The target is a helix-turn-helix transcriptional regulator from Cyanobacteriota.

Target sequence: MSLTMPKANPPAADISELVRELRASCGLTQEQFAAKLGVTLVTVNRWENDRAKPMPLALRQLNALALEMSQFGSEADREIAHRLLTQYFPKNL

Starting antibody Fv, with each chain numbered sequentially: VH: EVQLVESGGGLVQPDGSLRLSCAVSGYKFNAIGFVNWIRQTPGKGLEWVASVNLGRDKDYNPSVKGRITISRDGSKNTFYLQMNSLRAEDTAVYYCAKLDDDENGDEYLVWGQGTLVTVSS VL: DIQLTQSPSSLSASVGDRVTITCRASKSINWLGMDALNWYQQKPGRAPKLLIYAADELESGVPSRFSGSGSGTHFTLTISSLQPEDFATYYCQQELYPYLTFGQGTKVEIK

Predicted starting complex, target first:
């Protein structure tokens, strides 16, 4: 199924998907992604497996990374980053 | 473990300038992440001043925009708060703060001990 | 911008008392099912210490007598049995919008 125009939805369970999709768009392993964010591998693993929710400050770091990818990634990766921004970070998009 | 040390505070005349430093040590990787400057006055409590994320995106409290600039030493783990056109209301203890985590994946906010800025009339 | 209003501004209580502090946000800070509301403890001459994040998540190493609750615009911090070391000022803080804003603080004095 192709991408459709998403409605803004606030589902808490999707944060693990946000982290996985953002990491995939960066082309990074969990260990590399953790290093990029300045957190441990254990932390990224817990986020992606729904075993922990990021603190609000960590969410702001993920927001900043998505903004960076929306500007500097490949065309395909920028499209994914824009969708993630719209879906998870609706302010100022 | 992550440690933050502020410095550069002191007594300054109104309309003067001062540069505060935040030295970050003990972080686990090359990226430092999200660093904030927060100030506290005896009567007003805590007030966010500025932040920088991943060393690039900068945000400022509207009350200080145009007078205060946050920056990072490009090759070092030191963050700066350049404060210009200082006013009596800028008198405060200035803290820097940063997100960290531990080996169990528990997140927490690390604060420095603060540096006092006094804008004397 | 979001204003956070704490109540009360100060209180005095005895060791063992249950203490409740409220924080009211001028707009909802619920986002993606998370409330971006933190609670901090600050003792004189020290930097603030995080107690509660995401409204109700206890920070590691914080005693279980502390708890947070609420959603949207109304939040509470509860100390179930006040201890002498709980003499401090408590702040709520929001992180949903680009600006971090703090409540004005609640000073808890031990009788």
């Amino acid at each position: 199924m192709s991408l459709t125009m998403p409605k803004a939805n606030p589902p808490a369970a999707d944060i693990s998907e946000l982290v996985r999709e953002l990491r995939a768009s960066c082309g990074l392993t969990q260990e590399q992604f953790a290093a990029k964010l300045g957190v441990t591998l254990v932390t990224v693993n817990r986020w992606e497996n729904d075993r922990a929710k990021p603190m609000p400050l960590a969410l702001r770091q993920l927001n900043a990374l998505a903004l960076e990818m929306s500007q500097f990634g490949s065309e395909a990766d920028r499209e994914i980053a824009h969708r993630l921004l719209t879906q998870y970070f609706p302010k100022n998009l | 473990e992550v440690q933050l040390v502020e410095s550069g505070g002191g007594l300054v005349q109104p309309d003067g300038s001062l540069r505060l430093s935040c030295a970050v040590s003990g972080y686990k990787f090359n990226a430092i992440g999200f660093v904030n400057w927060i100030r506290q006055t005896p009567g007003k409590g805590l007030e966010w001043v500025a932040s920088v994320n991943l060393g690039r995106d900068k945000d400022y409290n509207p009350s200080v925009k145009g007078r205060i600039t946050i920056s990072r030493d490009g090759s070092k783990n030191t963050f700066y708060l350049q404060m210009n056109s200082l006013r009596a209301e800028d008198t405060a203890v200035y803290y820097c703060a940063k997100l960290d985590d531990d080996e169990n994946g528990d997140e927490y906010l690390v604060w420095g001990q603060g540096t006092l800025v006094t804008v004397s009339s | 911008d979001i204003q956070l209003t704490q109540s009360p501004s100060s209180l005095s209580a005895s060791v063992g008392d249950r203490v409740t502090i409220t924080c009211r946000a001028s707009k909802s800070i619920n986002w993606l099912g998370m409330d971006a509301l933190n609670w901090y403890q600050q003792k004189p001459g020290r930097a603030p210490k995080l107690l509660i994040y995401a409204a109700d998540e206890l920070e590691s190493g914080v005693p279980s007598r502390f708890s947070g609750s609420g959603s949207g615009t109304h939040f509470t911090l509860t100390i179930s049995s006040l201890q002498p070391e709980d003499f401090a000022t408590y702040y709520c803080q929001q992180e949903l919008y680009p600006y971090l804003t703090f409540g004005q603080g609640t000073k808890v004095e031990i009788k």

All structures and outcomes here are a model's predictions and have not been checked by experiment.

## Mutant 1

The first mutant is heavy I32G/F34I/L54F/N104D. Beforehand, Ile32 has no stable contact, Phe34 rests on target Arg60 and Gln61, Leu54 grazes Glu68, and the Asn104 backbone hydrogen-bonds to Arg46.

Computed binding goes up sharply, and this becomes the working design. Phe54 nestles among target Lys36, Leu37, Gln61, Ala64 and Leu65, while Ile34 stays on Gln61 and Asp104 keeps the Arg46 bond. Heavy Gly33 gains a backbone bond to target Lys36, and heavy Asn36 and Ser51 bond to Arg60. The new aromatic packing plausibly helps, though no mutation is isolated here.

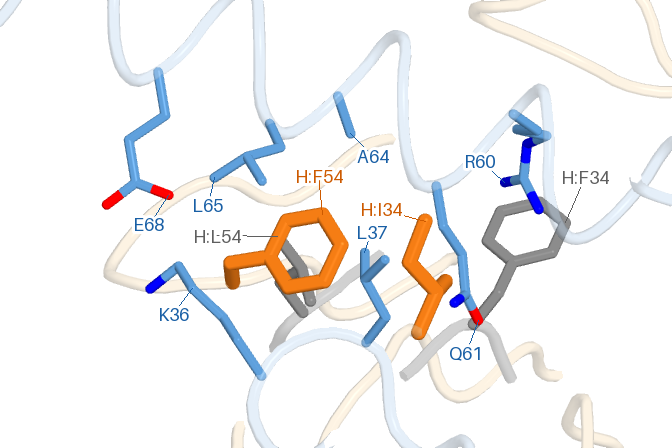
Heavy L54F/F34I, with old side chains in gray, new ones in orange and target residues, including Leu37, Gln61 and Leu65, in blue. Here and below, any dashes link polar atoms that lie close in one sampled model; the text goes by what most predictions agree on, which may be fewer bonds.

## Mutant 2

Heavy N30Q lengthens a CDR-H1 side chain that only brushes target Ala35.

It is predicted to impair binding severely. Gln30 finds no lasting partner, and light Trp31, Leu96 and Tyr97 lose contact with target Tyr88, Asn92 and Asn63, respectively. The local contacts do not explain so large an effect.

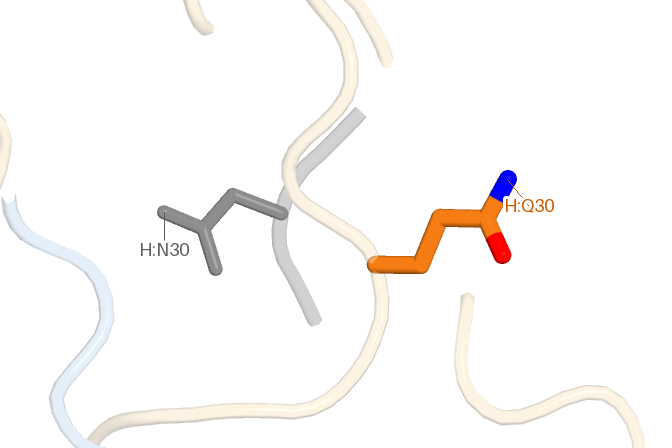
Heavy N30Q, with the old binder overlaid on the new pose and no target residue near enough to draw.

## Mutant 3

Heavy G32N/Y108K comes with light Y97N. Gly32 skims target Ala35 through Gly38, Tyr108 skims Met55, and Tyr97 in CDR-L3 lies against Arg60, Asn63, Ala64 and Leu67.

The mutant is inferior by the score. Asn32 reaches target Ala35 and Lys36, but neighboring heavy Gly33 loses its backbone bond. Lys108 remains peripheral, and Asn97 offers only a hydrogen bond to target Arg60. The added polar contacts may not repay the lost ring packing.

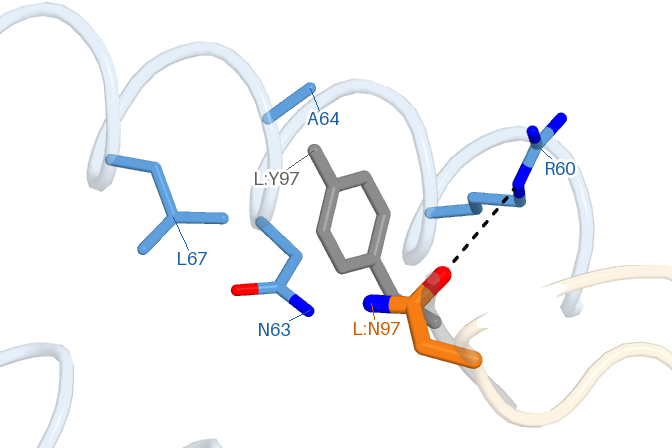
Light Y97N beside target Arg60, Asn63, Ala64 and Leu67.

## Mutant 4

Heavy F54I replaces the CDR-H2 ring that touches target Lys36, Leu37, Gln61, Ala64 and Leu65.

Computed binding goes down steeply. Ile54 reaches only Ala64 and Leu65, and the bonds from heavy Gly33, Asn36 and Ser51 disappear. Hydrophobicity alone seems insufficient: the ring probably spans two target helices in a way that shorter isoleucine and leucine cannot.

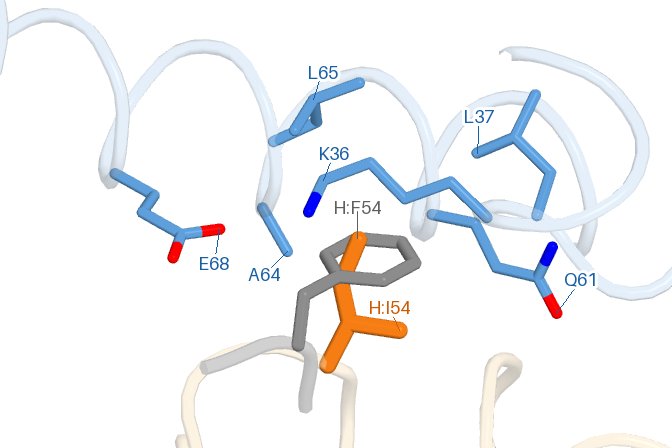
Heavy F54I among target Lys36, Leu37, Gln61, Ala64 and Leu65.

## Mutant 5

Heavy D101S alters a CDR-H3 aspartate that sits against target Val39 and Thr40 and hydrogen-bonds to Thr40 and Thr43.

The mutation is predicted to improve binding and joins the working design. Ser101 keeps those bonds, the heavy Asp102 backbone gains one to target Thr40, and heavy Glu107 settles against Thr43. A small hydroxyl likely satisfies the threonines without the cost of burying a charge.

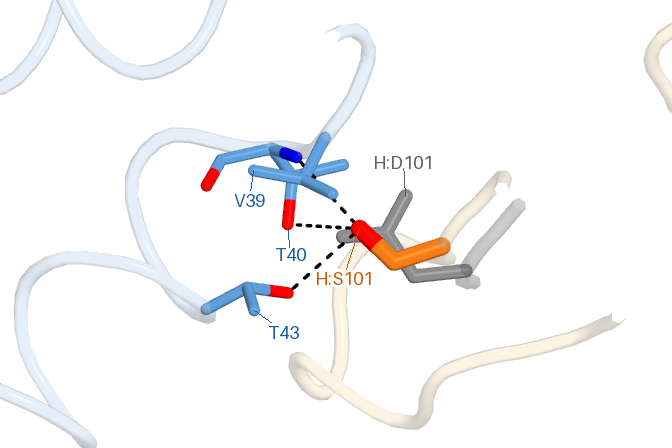
Heavy D101S with target Val39, Thr40 and Thr43.

## Mutant 6

Heavy L99W/G105Q is paired with light W31F. Leu99 contacts target Val39, Leu57, Ala58 and Gln61, and the Gly105 backbone bonds to Thr43. Trp31 in CDR-L1 touches target Ile15, Leu59, Tyr88 and Phe89 and bonds to the Tyr88 backbone.

By the score, this mutant is far inferior. The model cannot place it reliably, so its contacts are unknown. Crowding from two enlarged CDR-H3 residues is one possible cause, and loss of the light chain's indole donor is another.

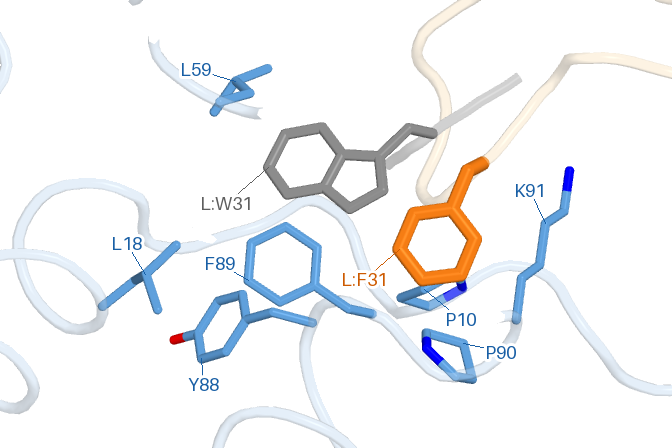
Light W31F, overlaid on the earlier design's pose, near target Leu59, Tyr88 and Phe89.

## Mutant 7

This mutant combines heavy L99H/D102E/L109F with light E95P. Leu99 contacts target Val39, Leu57, Ala58 and Gln61, Asp102 bonds to Thr40, and Leu109 touches Leu57. Glu95 lies on target Pro56 and Leu57 and bonds to the latter's backbone.

The combination is predicted to be harmful. His99 retains only Leu57, Glu102 and Phe109 have no stable contacts, and Pro95 trades the old contacts for a backbone bond to target Arg60. Thinner packing around target Leu57 may be responsible.

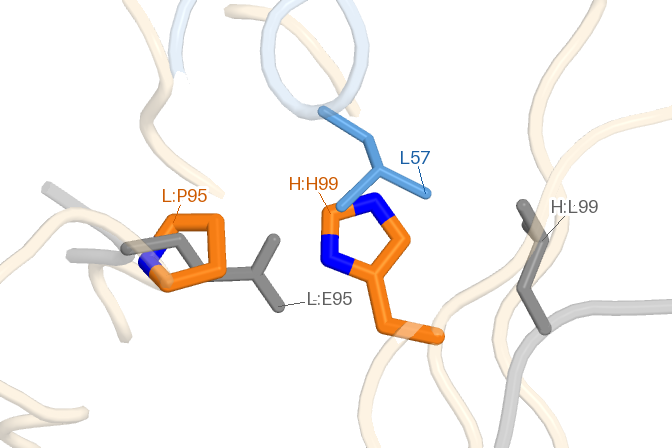
Heavy L99H and light E95P near target Leu57, with the old binder overlaid on the new pose.

## Mutant 8

Heavy F29S removes a CDR-H1 ring that lay on target Ala35 and Gly38 through Thr40 at the start but has no consistent contact in the working design.

Computed binding goes up, and Ser29 is kept. It has no stable target contact either, and light Met34 and Glu57 let go of target Lys53. The contacts do not account for the gain, although a polar residue may suit this now idle position.

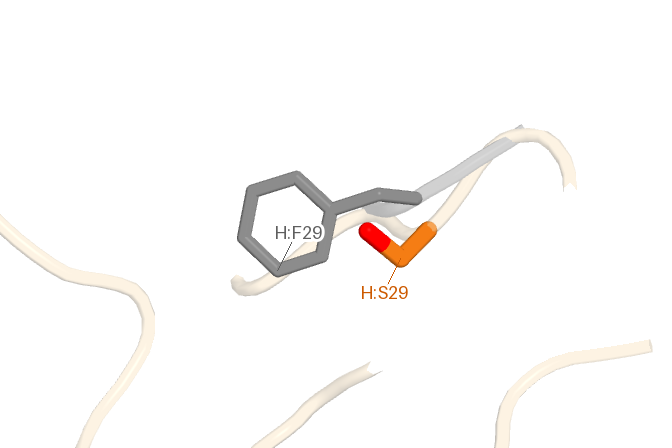
Heavy F29S, with no target residue close enough to show.

## Mutant 9

Light A54G deletes a CDR-L2 methyl group that rests on target Pro56.

The change is predicted to be harmless but offers no clear gain, so Ala54 stays. Gly54 only grazes the proline, suggesting that this small contact contributes little.

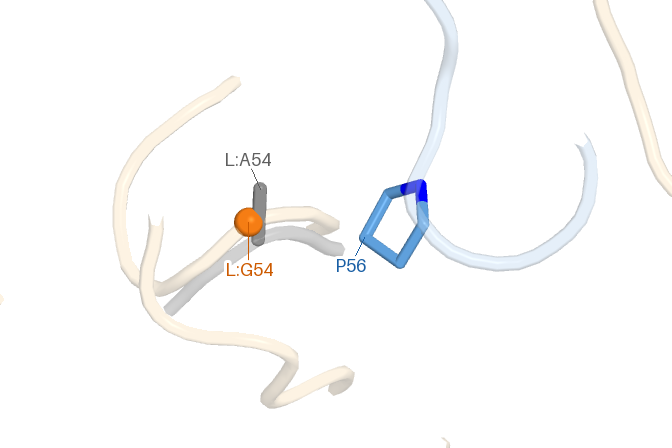
Light A54G beside target Pro56.

## Mutant 10

Light L100Q puts an amide where a CDR-L3 leucine leans on target Arg60.

Computed binding is essentially level, and the working design keeps leucine. Gln100 also lies against Arg60, while light Met34 regains target Lys53. Either side chain apparently supplies enough surface here.

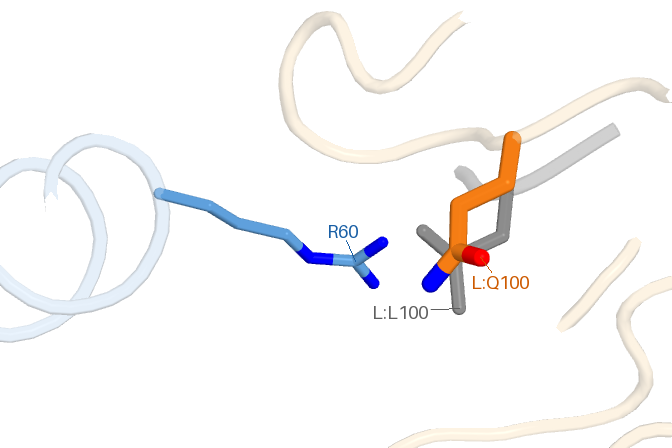
Light L100Q beside target Arg60.

## Mutant 11

Heavy D102R/E107V accompanies light Y97N/L100D. Asp102 bonds to target Thr40, while Glu107 contacts Thr43, Trp47, Pro54 and Met55, hydrogen-bonding to Trp47 and the Met55 backbone. Tyr97 covers the target helix from Arg60 to Leu67, and Leu100 touches Arg60.

Together they are predicted to impair binding greatly. Val107 keeps only the Met55 packing, Arg102 scarcely reaches Thr40, and both light positions disengage. Valine's side chain cannot accept hydrogen bonds, which may matter, but the blame cannot be divided.

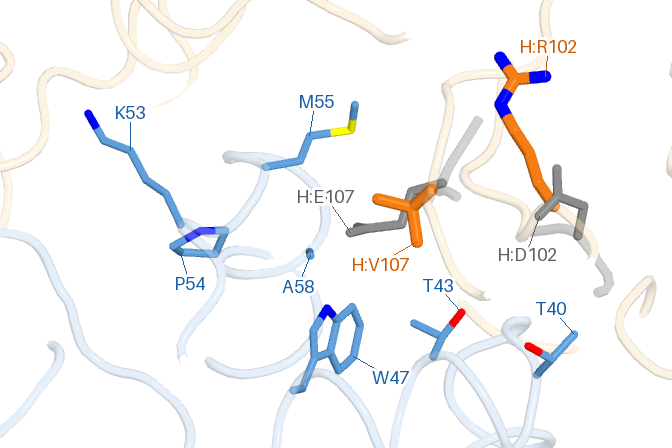
Heavy E107V/D102R with target Thr40, Thr43, Trp47, Pro54 and Met55.

## Mutant 12

Heavy R56N shortens a CDR-H2 arginine that lies against target Phe72 and bonds through its backbone to Glu68.

The mutant is much inferior by the score. Asn56 holds neither contact, and heavy Asp57 also leaves Glu68. Arginine's reach and positive charge probably suit this aromatic and acidic patch.

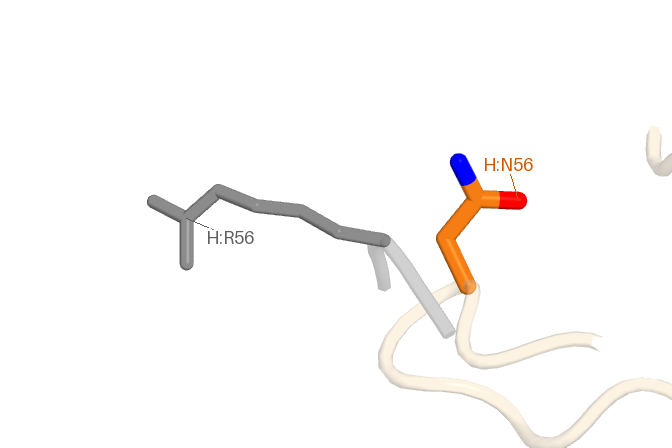
Heavy R56N, with the old binder superposed on the new pose and no target residue within drawing range.

## Mutant 13

Heavy G33D adds a side chain to the CDR-H1 glycine whose backbone bonds to that of target Lys36.

This is predicted to be very harmful. Asp33 only brushes target Lys36 through Gly38 and Gln61, and the backbone bond moves to heavy Gly32. Glycine likely permits a close approach that a charged side chain disturbs.

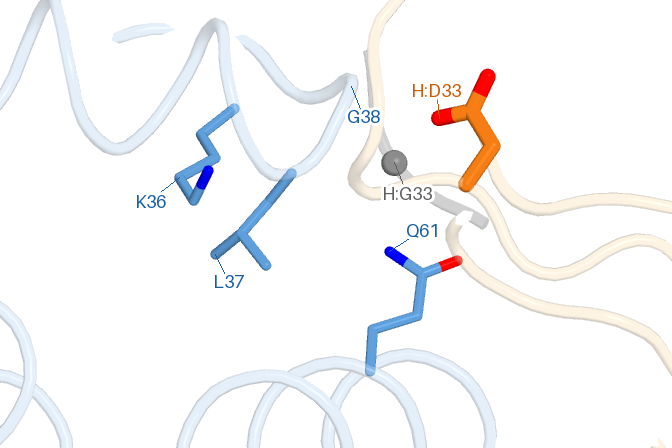
Heavy G33D near target Lys36, Leu37, Gly38 and Gln61.

## Mutant 14

Heavy F54Q/S101H is combined with light W31Q. Phe54 spans the target patch around Leu37 and Leu65, Ser101 bonds to Thr40 and Thr43, and Trp31 contacts Ala13, Ile15, Leu59, Tyr88 and Phe89.

Computed binding goes far down. Gln54 has no stable partner, His101 touches target Val39 without the threonine bonds, and Gln31 merely skims Leu59. Glutamine seems a poor substitute for either ring, though the histidine may contribute too.

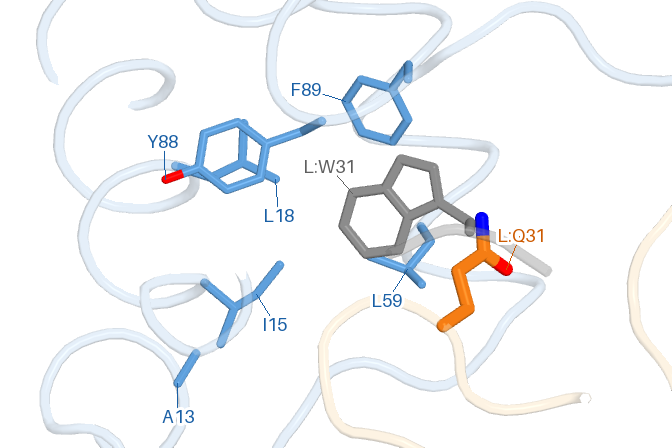
Light W31Q among target Ile15, Leu59, Tyr88 and Phe89.

## Mutant 15

Heavy G55Y/D102Y comes with light A36V/Y97F. Gly55 grazes target Glu68, Asp102 bonds to Thr40, and Ala36 grazes Pro56. Tyr97 lies on target Arg60, Asn63, Ala64 and Leu67, with a backbone bond to Asn92.

The set is predicted to impair binding strongly. Tyr55 gains target Ala64 and Leu65 and Val36 presses on Pro56, but Tyr102 loses its bond and Phe97 retains only Arg60. The pose shifts, breaking the bonds from heavy Gly33 and Ile34. Added bulk may push the binder out of register.

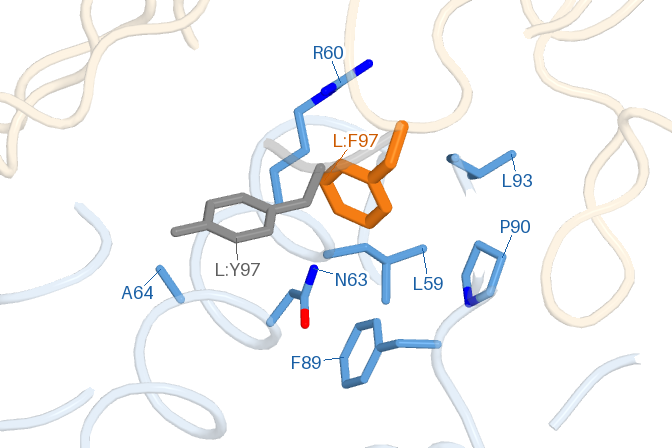
Light Y97F near target Leu59, Arg60, Asn63 and Ala64.

## Mutant 16

Light L96Q changes a CDR-L3 leucine in faint contact with target Arg60 and Lys91.

It is about equal by the score and is not carried forward. Gln96 is just as loosely engaged, so this side chain probably matters little to the interface.

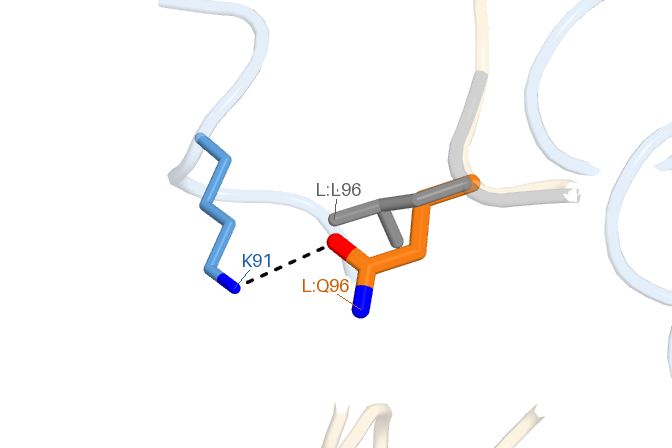
Light L96Q near target Lys91.

## Mutant 17

Light Y53T replaces a framework tyrosine lying over target Met55 and Pro56.

Computed binding hardly moves, and Tyr53 stays. Thr53 retains only Met55, suggesting that the ring's contact with Pro56 is dispensable.

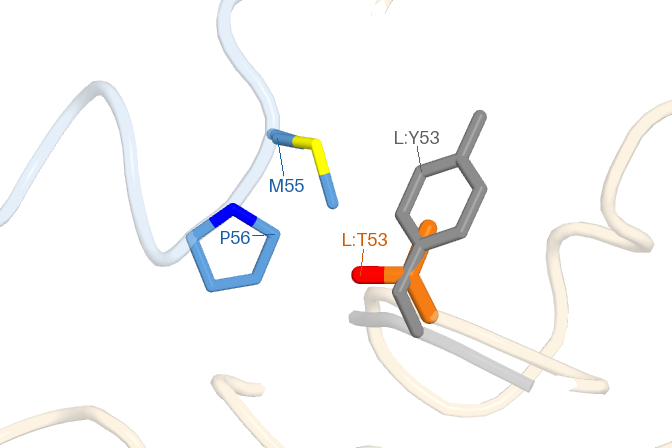
Light Y53T with target Met55 and Pro56.

## Mutant 18

Heavy L109I is paired with light N30D/E95D. Leu109 now only skims target Leu57, and the Asn30 backbone bonds to Lys91. Glu95 rests on target Pro56 and Leu57 and bonds to the Leu57 backbone.

The mutant is superior by the score and becomes the working design. Ile109 fits against target Met55 and Leu57, Asp30 has no stable contact, and Asp95 keeps the packing without the bond. Better nonpolar contact may outweigh the lost hydrogen bonds, but none of these mutations is tested alone.

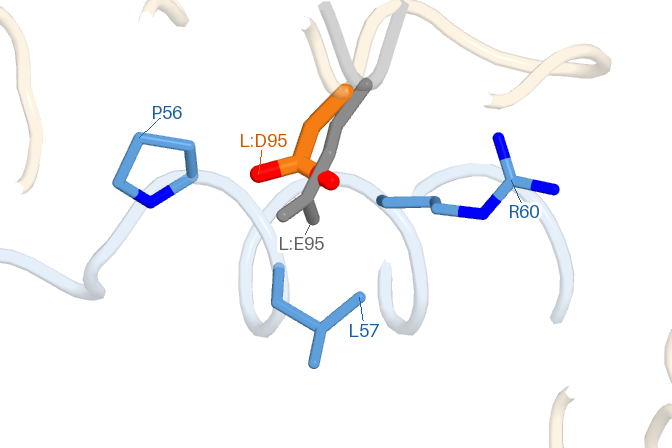
Light E95D with target Pro56, Leu57 and Arg60.

## The resulting design

The best design carries heavy F29S/I32G/F34I/L54F/D101S/N104D/L109I and light N30D/E95D, and its predicted binding is far better than that of the start.

Final sequence: VH: EVQLVESGGGLVQPDGSLRLSCAVSGYKSNAGGIVNWIRQTPGKGLEWVASVNFGRDKDYNPSVKGRITISRDGSKNTFYLQMNSLRAEDTAVYYCAKLDSDEDGDEYIVWGQGTLVTVSS VL: DIQLTQSPSSLSASVGDRVTITCRASKSIDWLGMDALNWYQQKPGRAPKLLIYAADELESGVPSRFSGSGSGTHFTLTISSLQPEDFATYYCQQDLYPYLTFGQGTKVEIK

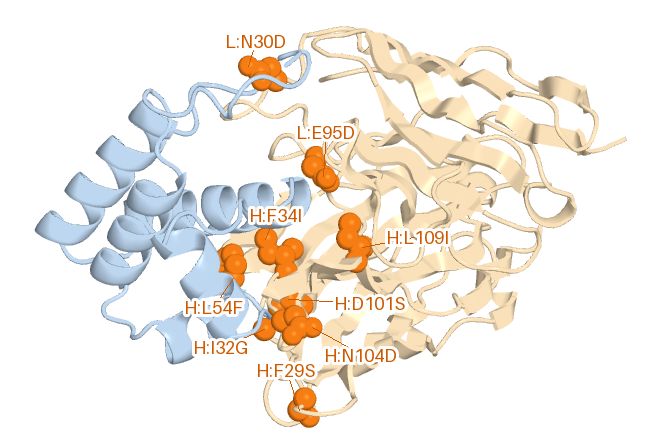
The whole final complex, with the target pale blue, the binder pale orange and side chains that differ from the start as orange spheres.

Single mutations give the clearest guidance. On the heavy chain, the predictions favor an aromatic ring at 54 between target Leu37 and Leu65, a long cationic arginine at 56 beside target Glu68 and Phe72, and a small hydroxyl at 101 for target Thr40 and Thr43. They also favor heavy Gly33 against the target Lys36 backbone and, for unclear reasons, heavy Ser29 and Asn30.

Combined mutants point less firmly to aliphatic side chains at heavy 99 and 109 around target Met55 and Leu57, and to a hydrogen-bond acceptor at heavy 107 for target Trp47. They likewise support light Trp31 near target Leu59 and Phe89, and light Tyr97 along the helix bearing Arg60. Light 53, 54, 96 and 100 each tolerate the single mutation tried.

The predictions argue against shrinking the contacting aromatics, shortening heavy Arg56, or adding bulk at the interface glycines, most clearly heavy Gly33.